Designing a minibinder for an RsbRD N-terminal domain protein

The target is a Desulfovibrionaceae protein containing the N-terminal domain of the RsbT co-antagonist RsbRD. Its site is made of helices and loops, with nonpolar patches bordered by polar and charged side chains.

Target sequence, possibly a single domain: MRHELKAIFSEHKQQITDEWVAAIFGTYDIDTVGFLRTQDNAFLNPVGNKTKKATVALIDALLDDELDSDTVTPAVNEIIQVRAVQQFEADQAMSVLFVLKSIIRKHIVPKLSKSEEFADLLELESKIDSLALVGFRIYAECRDKIQRMRVDEFKRKHFQLLKRAERILEKPVGEPES

Starting minibinder, 70 residues: MKEFLEKLSKELKEIAKKLAISYNSPDDIEKEADEVVEKYGDSSLSKSQLKSIIKLNLAYYLWQAIEAAN

Computed backbone of the complex, before any changes:
Amino acid sequence: MRHELKAIFSEHKQQITDEWVAAIFGTYDIDTVGFLRTQDNAFLNPVGNKTKKATVALIDALLDDELDSDTVTPAVNEIIQVRAVQQFEADQAMSVLFVLKSIIRKHIVPKLSKSEEFADLLELESKIDSLALVGFRIYAECRDKIQRMRVDEFKRKHFQLLKRAERILEKPVGEPES
Amino acid sequence: MKEFLEKLSKELKEIAKKLAISYNSPDDIEKEADEVVEKYGDSSLSKSQLKSIIKLNLAYYLWQAIEAAN
């Protein structure tokens, strides 16, 4: 990101972050949204607290020259993982990562005038696409882990049922001759 | 209130560990949430608000338990 776009983006950073948090919270039902927005205690509302921290970390990472995987992956995980457990549809789980583009355009595009600044914005949006790909991988891994857990539980139940059946059906001593 | 929410959070963490063994669908979270709401239905929160809080936090702790189990 060139120095001029970075300065413009930094000027609007808090507005962008706040709108993004509100958009993420707004994908939940009305009672959940109310709790996420109003409960500030990190122990009592870890999802709300970690989402706010994750959005700050991701916005800061977007200002850097390159996305740092060690920063990005945990932050995206905090936004996406709960949604994957709740079995949001994939597009709905991921949509909040793309809505950031619209929020950024709203605040930044009116301040741009040079072709180089628009080119830098396209590069920034490519970084957001990379965040969405990370989010998709996290979502898919979570859903895959849940499916593996279901298979493992089925295997355990079959083993236990077979052991119980053997004890109940006690094999007779010897087989009769025909 | 803080004491109630801390007790609730500890209980939800333990429920999440049990759910992580056999979690299948959001219905599992829904069922556990209904049981907890019945237990704590005397709180200053409405049943709907309490259930939403429980479901959200249970989903969060459930994933952490799943990650820990690998």

All structures and binding changes here are a computer model's predictions, not observations. Each design makes substitutions in the running best, which is initially the starting minibinder.

Is L56->V/N57->W expected to increase affinity? Binder L56 rests against target Y28, T32, F35, L36 and V47, and binder N57 hydrogen-bonds to the backbone of target L44. No; a large decrease is expected. The model cannot place this binder reliably. Tryptophan may crowd a spot suited to a small polar group, though the substitutions are not separated here.

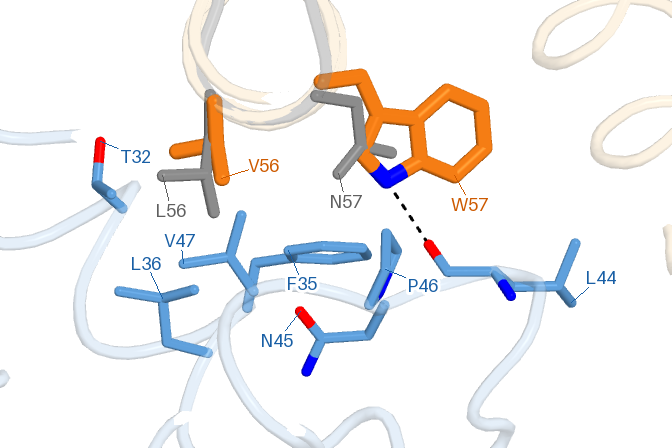
L56->V/N57->W near target F35, L44 and V47, with old side chains gray, new ones orange and target residues blue. These views use one predicted model apiece and draw its polar contacts as dashes; the text counts only contacts that most of the models share.

Is N24->R/P26->I predicted to strengthen or weaken the complex? Binder N24 hydrogen-bonds to target Q87 and R150, and binder P26 leans on Q87. It is predicted to do neither. The arginine only grazes the target, while the isoleucine meets target V85, Q87 and I146. Binder D27 gains a salt bridge to target R150 as binder Y23 leaves target V85, so gains and losses may cancel.

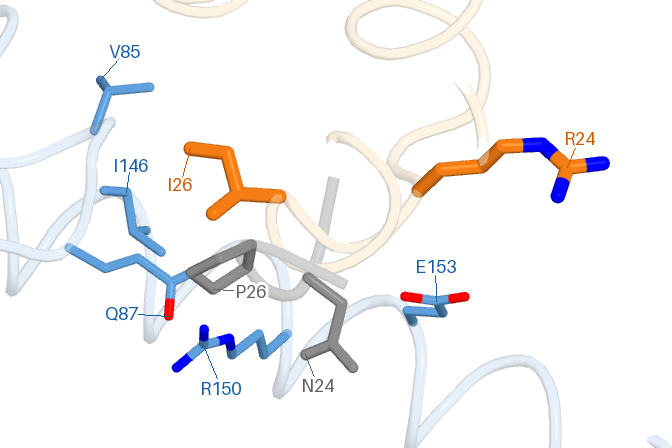
N24->R/P26->I near target V85, Q87 and R150, with the old binder overlaid on the new pose.

Is my colleague right that N24->E/A59->W/W63->Q is predicted to bind more poorly than the running best? Besides the N24 bonds, this affects binder A59, against target Q86, and binder W63, which hydrogen-bonds to target Q81 and covers V85 and C142. Yes, predicted binding is poorer. The glutamine keeps the Q81 bond but misses C142, and the new tryptophan lies on V85 and Q86. The large ring may fit better at 63 than at 59.

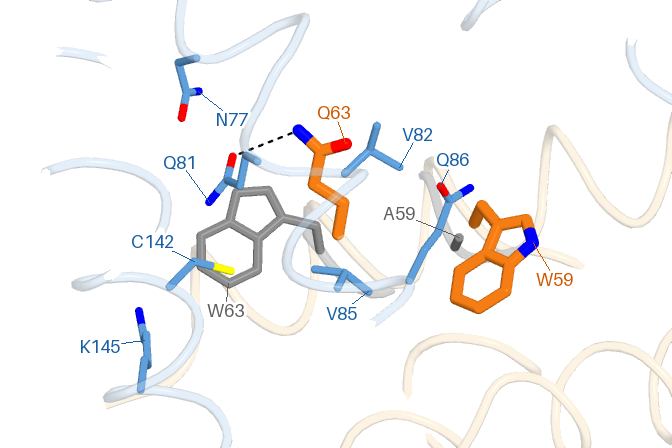
A59->W/W63->Q near target Q81, V85, Q86 and C142.

Should I prioritize E6->M/Q49->E/S52->L? Binder E6 lies on target F43, while binder S52 sits against target D31 and binder Q49 brushes it. No; predicted binding falls sharply, and no dependable complex emerges. Placing an acid and a bulky nonpolar group beside that aspartate could be the trouble.

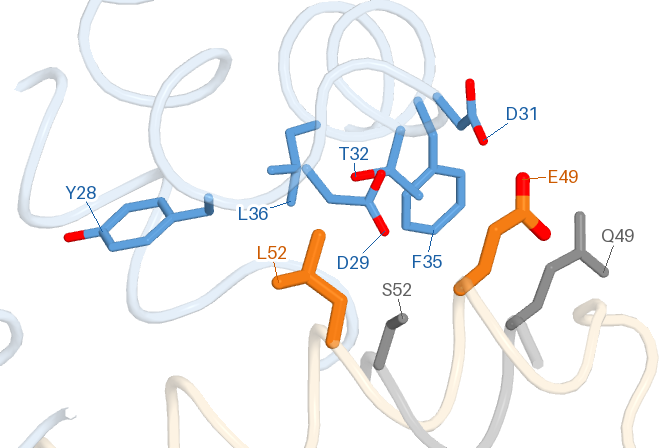
Q49->E/S52->L near target D29, D31 and T32.

Is A20->S/L56->V expected to raise affinity? Binder A20 grazes target M149, and binder L56 occupies the patch around target F35. Yes, an increase is expected, and this becomes the running best. The serine still only grazes M149, and the valine keeps target T32, F35 and V47 but loses Y28 and L36, so the contacts do not explain the gain. Since valine is tolerated, N57->W is the likelier cause of the first design's decline.

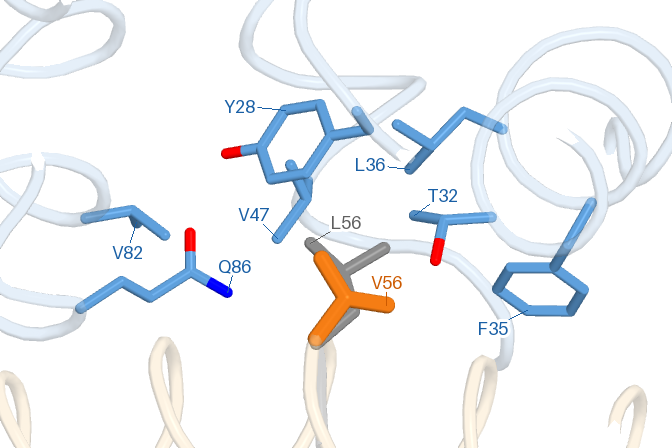
L56->V near target T32, F35 and V47.

Does S9->K/A59->F/Y60->F strengthen or weaken the modelled complex? Binder S9 touches target F43, binder A59 touches target Q86, and binder Y60 covers target P46, V47 and V82. It weakens it greatly in the prediction, leaving the binder's position uncertain. Two small interface residues grow and a hydroxyl disappears; crowding is plausible but unproven.

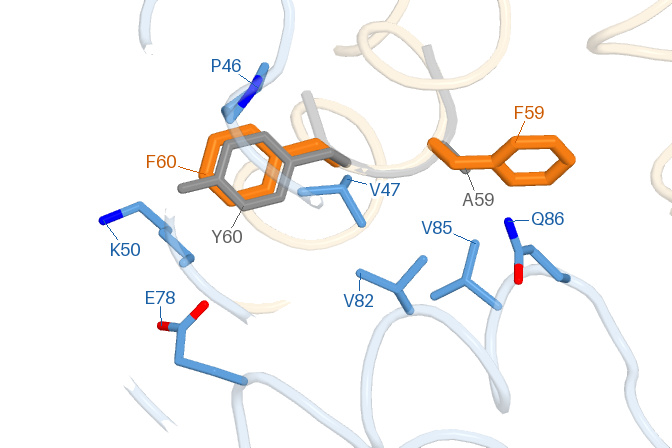
A59->F/Y60->F near target P46, V47, V82 and Q86.

Is I66->V/E67->R/N70->D expected to bind more poorly, as my colleague thinks? Binder I66 rests on target K145 and M149, and binder N70 also meets K145, which binder E67 just reaches. Yes, the prediction agrees. The valine keeps both partners, the arginine skims target N77 and Q81, and the aspartate forms a salt bridge with K145. That bridge may not repay a smaller nonpolar side chain and a positive charge near the lysine.

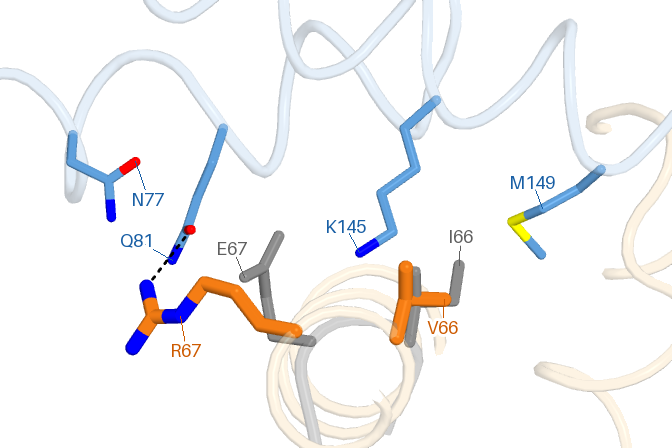
I66->V/E67->R near target Q81, K145 and M149.

Should I put I29->P/Y60->E high on my list? Binder I29 grazes target V85, and binder Y60 lies over target P46, V47 and V82. There is no particular reason to; predicted binding is about unchanged. The proline makes no lasting contact. The glutamate keeps P46 and V47 and pairs with target K50, but repulsion from nearby target E78 may offset this.

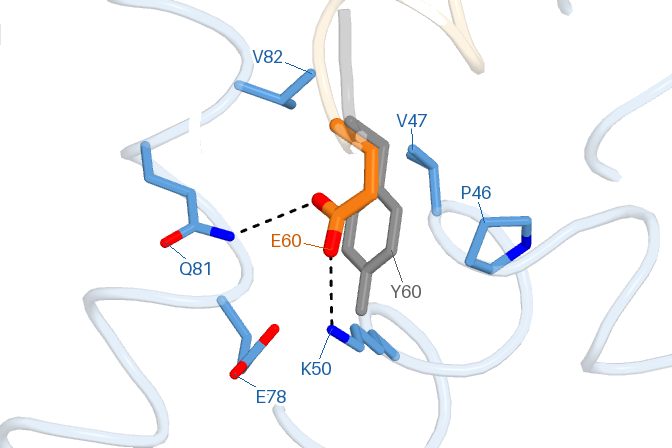
Y60->E near target P46, V47, K50 and E78.

Is K2->E/I21->T/Q49->K expected to increase affinity? All three make only glancing contact: binder K2 with target N41 and L44, binder I21 with target R156, and binder Q49 with target D31. Yes, an increase is expected, and all three are carried forward. The glutamate settles against L44, while the other two stay peripheral. Lysine may complement acidic D31, although no salt bridge appears and no substitution can be credited alone.

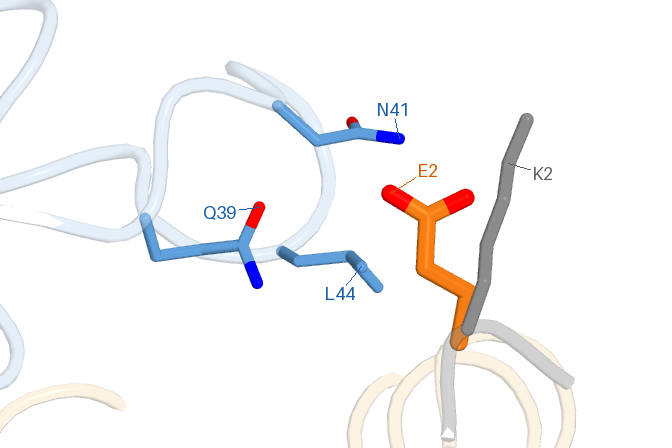
K2->E near target N41 and L44.

Does E6->L/L62->N/N70->R strengthen or weaken the computed complex? Binder E6 lies on target F43 and L44, binder L62 on target V85, and binder N70 at the fringe of target K145. It is predicted to weaken it considerably. The new leucine keeps both partners, but the asparagine loses V85, as does binder Y23, and the arginine comes close to K145. Lost nonpolar cover and charge repulsion are likely contributors.

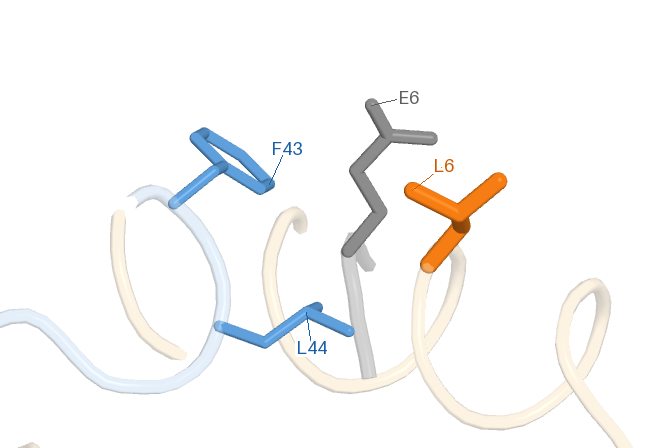
E6->L near target F43 and L44.

My colleague thinks L5->A/Y60->V is predicted to bind more poorly; is that true? Binder L5 presses on target L44, and binder Y60 on target P46, V47 and V82. Yes, much more poorly in the model, which finds no convincing arrangement. Both side chains shrink and probably lose reach; unlike glutamate, valine at 60 also offers nothing to target K50.

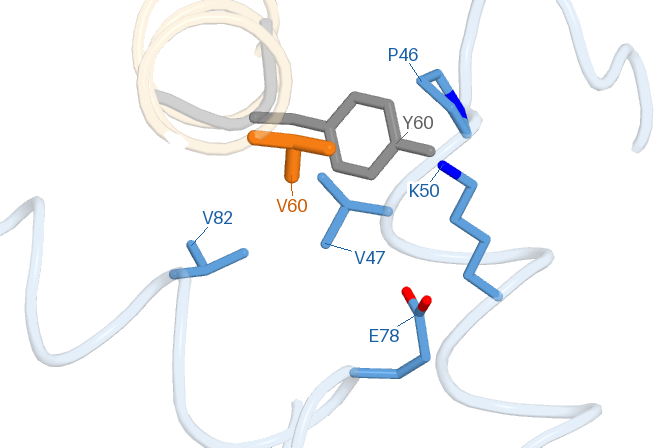
Y60->V near target P46, V47 and K50.

Should I prioritize Y23->K/K49->R/A59->L/Y61->F? Binder Y23 touches target I146 and V85, hydrogen-bonding to the latter's backbone, and binder Y61 bonds to the backbone of target F43 beside P46. Binder K49 brushes target D31, and binder A59 meets target Q86. No; predicted binding drops steeply, and the placement is unreliable. Charge against a nonpolar patch, bulk at 59 and the missing hydroxyl at 61 could each contribute.

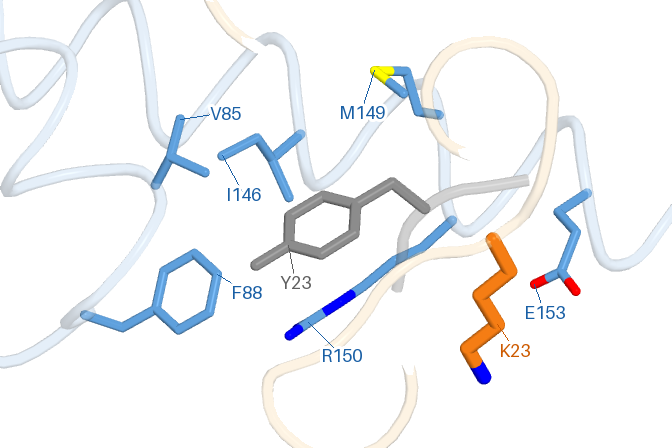
Y23->K near target V85, I146 and M149, with the variant overlaid on the earlier design's pose.

Is I29->Y/A59->K expected to improve affinity? Binder I29 skims target V85, and binder A59 abuts target Q86. No; a large decrease is expected. The tyrosine finds no stable partner, the lysine stays on Q86, and binder Y23 leaves V85. Every design enlarging position 59 has fared worse, suggesting limited room, though always alongside other substitutions.

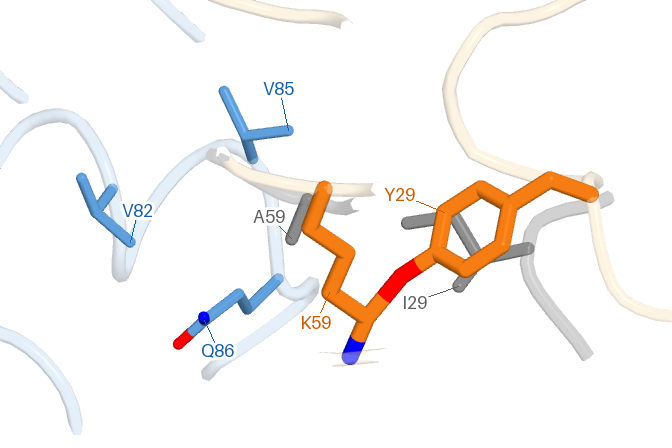
I29->Y/A59->K near target V82, V85 and Q86.

Is E2->W/K49->A/E67->M predicted to strengthen or weaken the complex? Binder E2 rests on target L44, binder K49 grazes target D31, and binder E67 grazes target Q81 and K145. The modelled complex is much weaker. The tryptophan merely brushes target N41, the alanine stays marginal and the methionine loses contact. Binder E6 also leaves L44, and binder Y61 loses its bond to target F43, so the hold on that loop may be loosened.

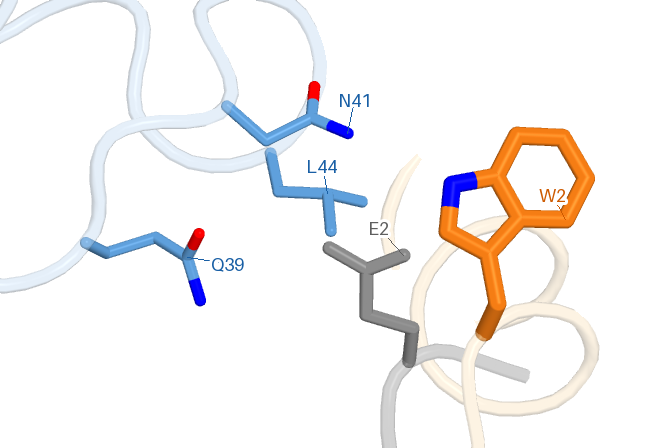
E2->W near target N41 and L44.

Is my colleague right that E6->I/Y23->L/S44->P/V56->L is expected to bind more poorly? Binder E6 touches target F43 and L44, binder Y23 holds target V85 and I146, and binder S44 has no regular partner. Binder V56 now spans target Y28, T32, F35, L36 and V47. No, it is predicted to bind more strongly and becomes the running best. The isoleucine lies on L44, leucine 23 moves to target M149, and leucine 56 keeps the valine's partners. Binder N24 loses its bonds to target R150. Better nonpolar fit, or a loop stiffened by the noncontacting proline, might explain the gain.

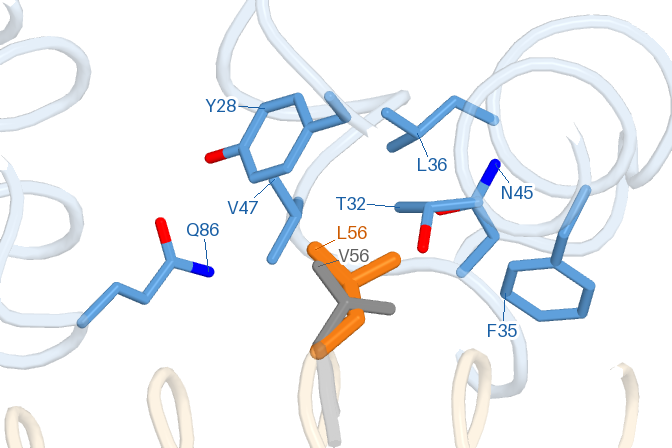
V56->L near target Y28, F35, L36 and V47.

Should I prioritize N24->Q/G41->K/E67->K? Binder N24 now skims target R150, E153 and K157, binder G41 has no steady partner, and binder E67 hydrogen-bonds to target Q81. There is no particular reason to; predicted binding is comparable. The glutamine meets E153, lysine 41 stays clear, and lysine 67 touches Q81 without the bond. These appear to be even trades at the rim.

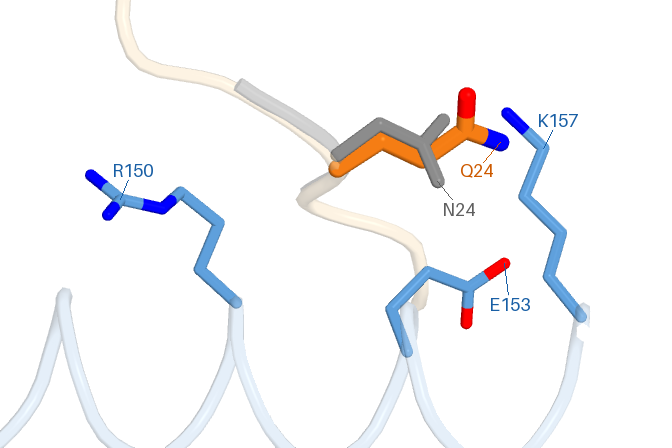
N24->Q near target R150, E153 and K157.

The best design overall carries K2->E/E6->I/A20->S/I21->T/Y23->L/S44->P/Q49->K, with leucine restored at 56. Its interface is modelled confidently, and its predicted binding is far better than the starting minibinder's.

Final sequence: MEEFLIKLSKELKEIAKKLSTSLNSPDDIEKEADEVVEKYGDSPLSKSKLKSIIKLNLAYYLWQAIEAAN

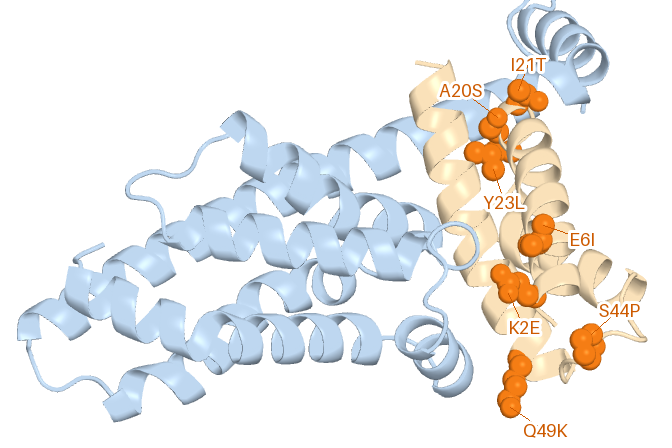
The final complex, with the target pale blue, the binder pale orange and side chains that differ from the start as orange spheres.

What does this target want from a binder? The predictions favor nonpolar side chains along the binder's third helix: leucine or valine at 56 for the target F35 patch, L62 and W63 over target V85, and I66 by target K145 and M149. Binder position 60 suits tyrosine, or possibly glutamate, reaching target P46, V47 and K50. Binder N57 and Y61 supply hydrogen bonds to the backbone of the target's F43 and L44 loop, with binder L5 and I6 covering L44. Leucine at binder 23 fits against target M149, while position 24 is tolerant.

The predictions also favor keeping binder A59 and S52 small, and they disfavor bulk at 57, shrinking L5, a polar residue at 62, an acid near target D31 and arginine near target K145. Because the substitutions come in groups, these preferences remain inferences.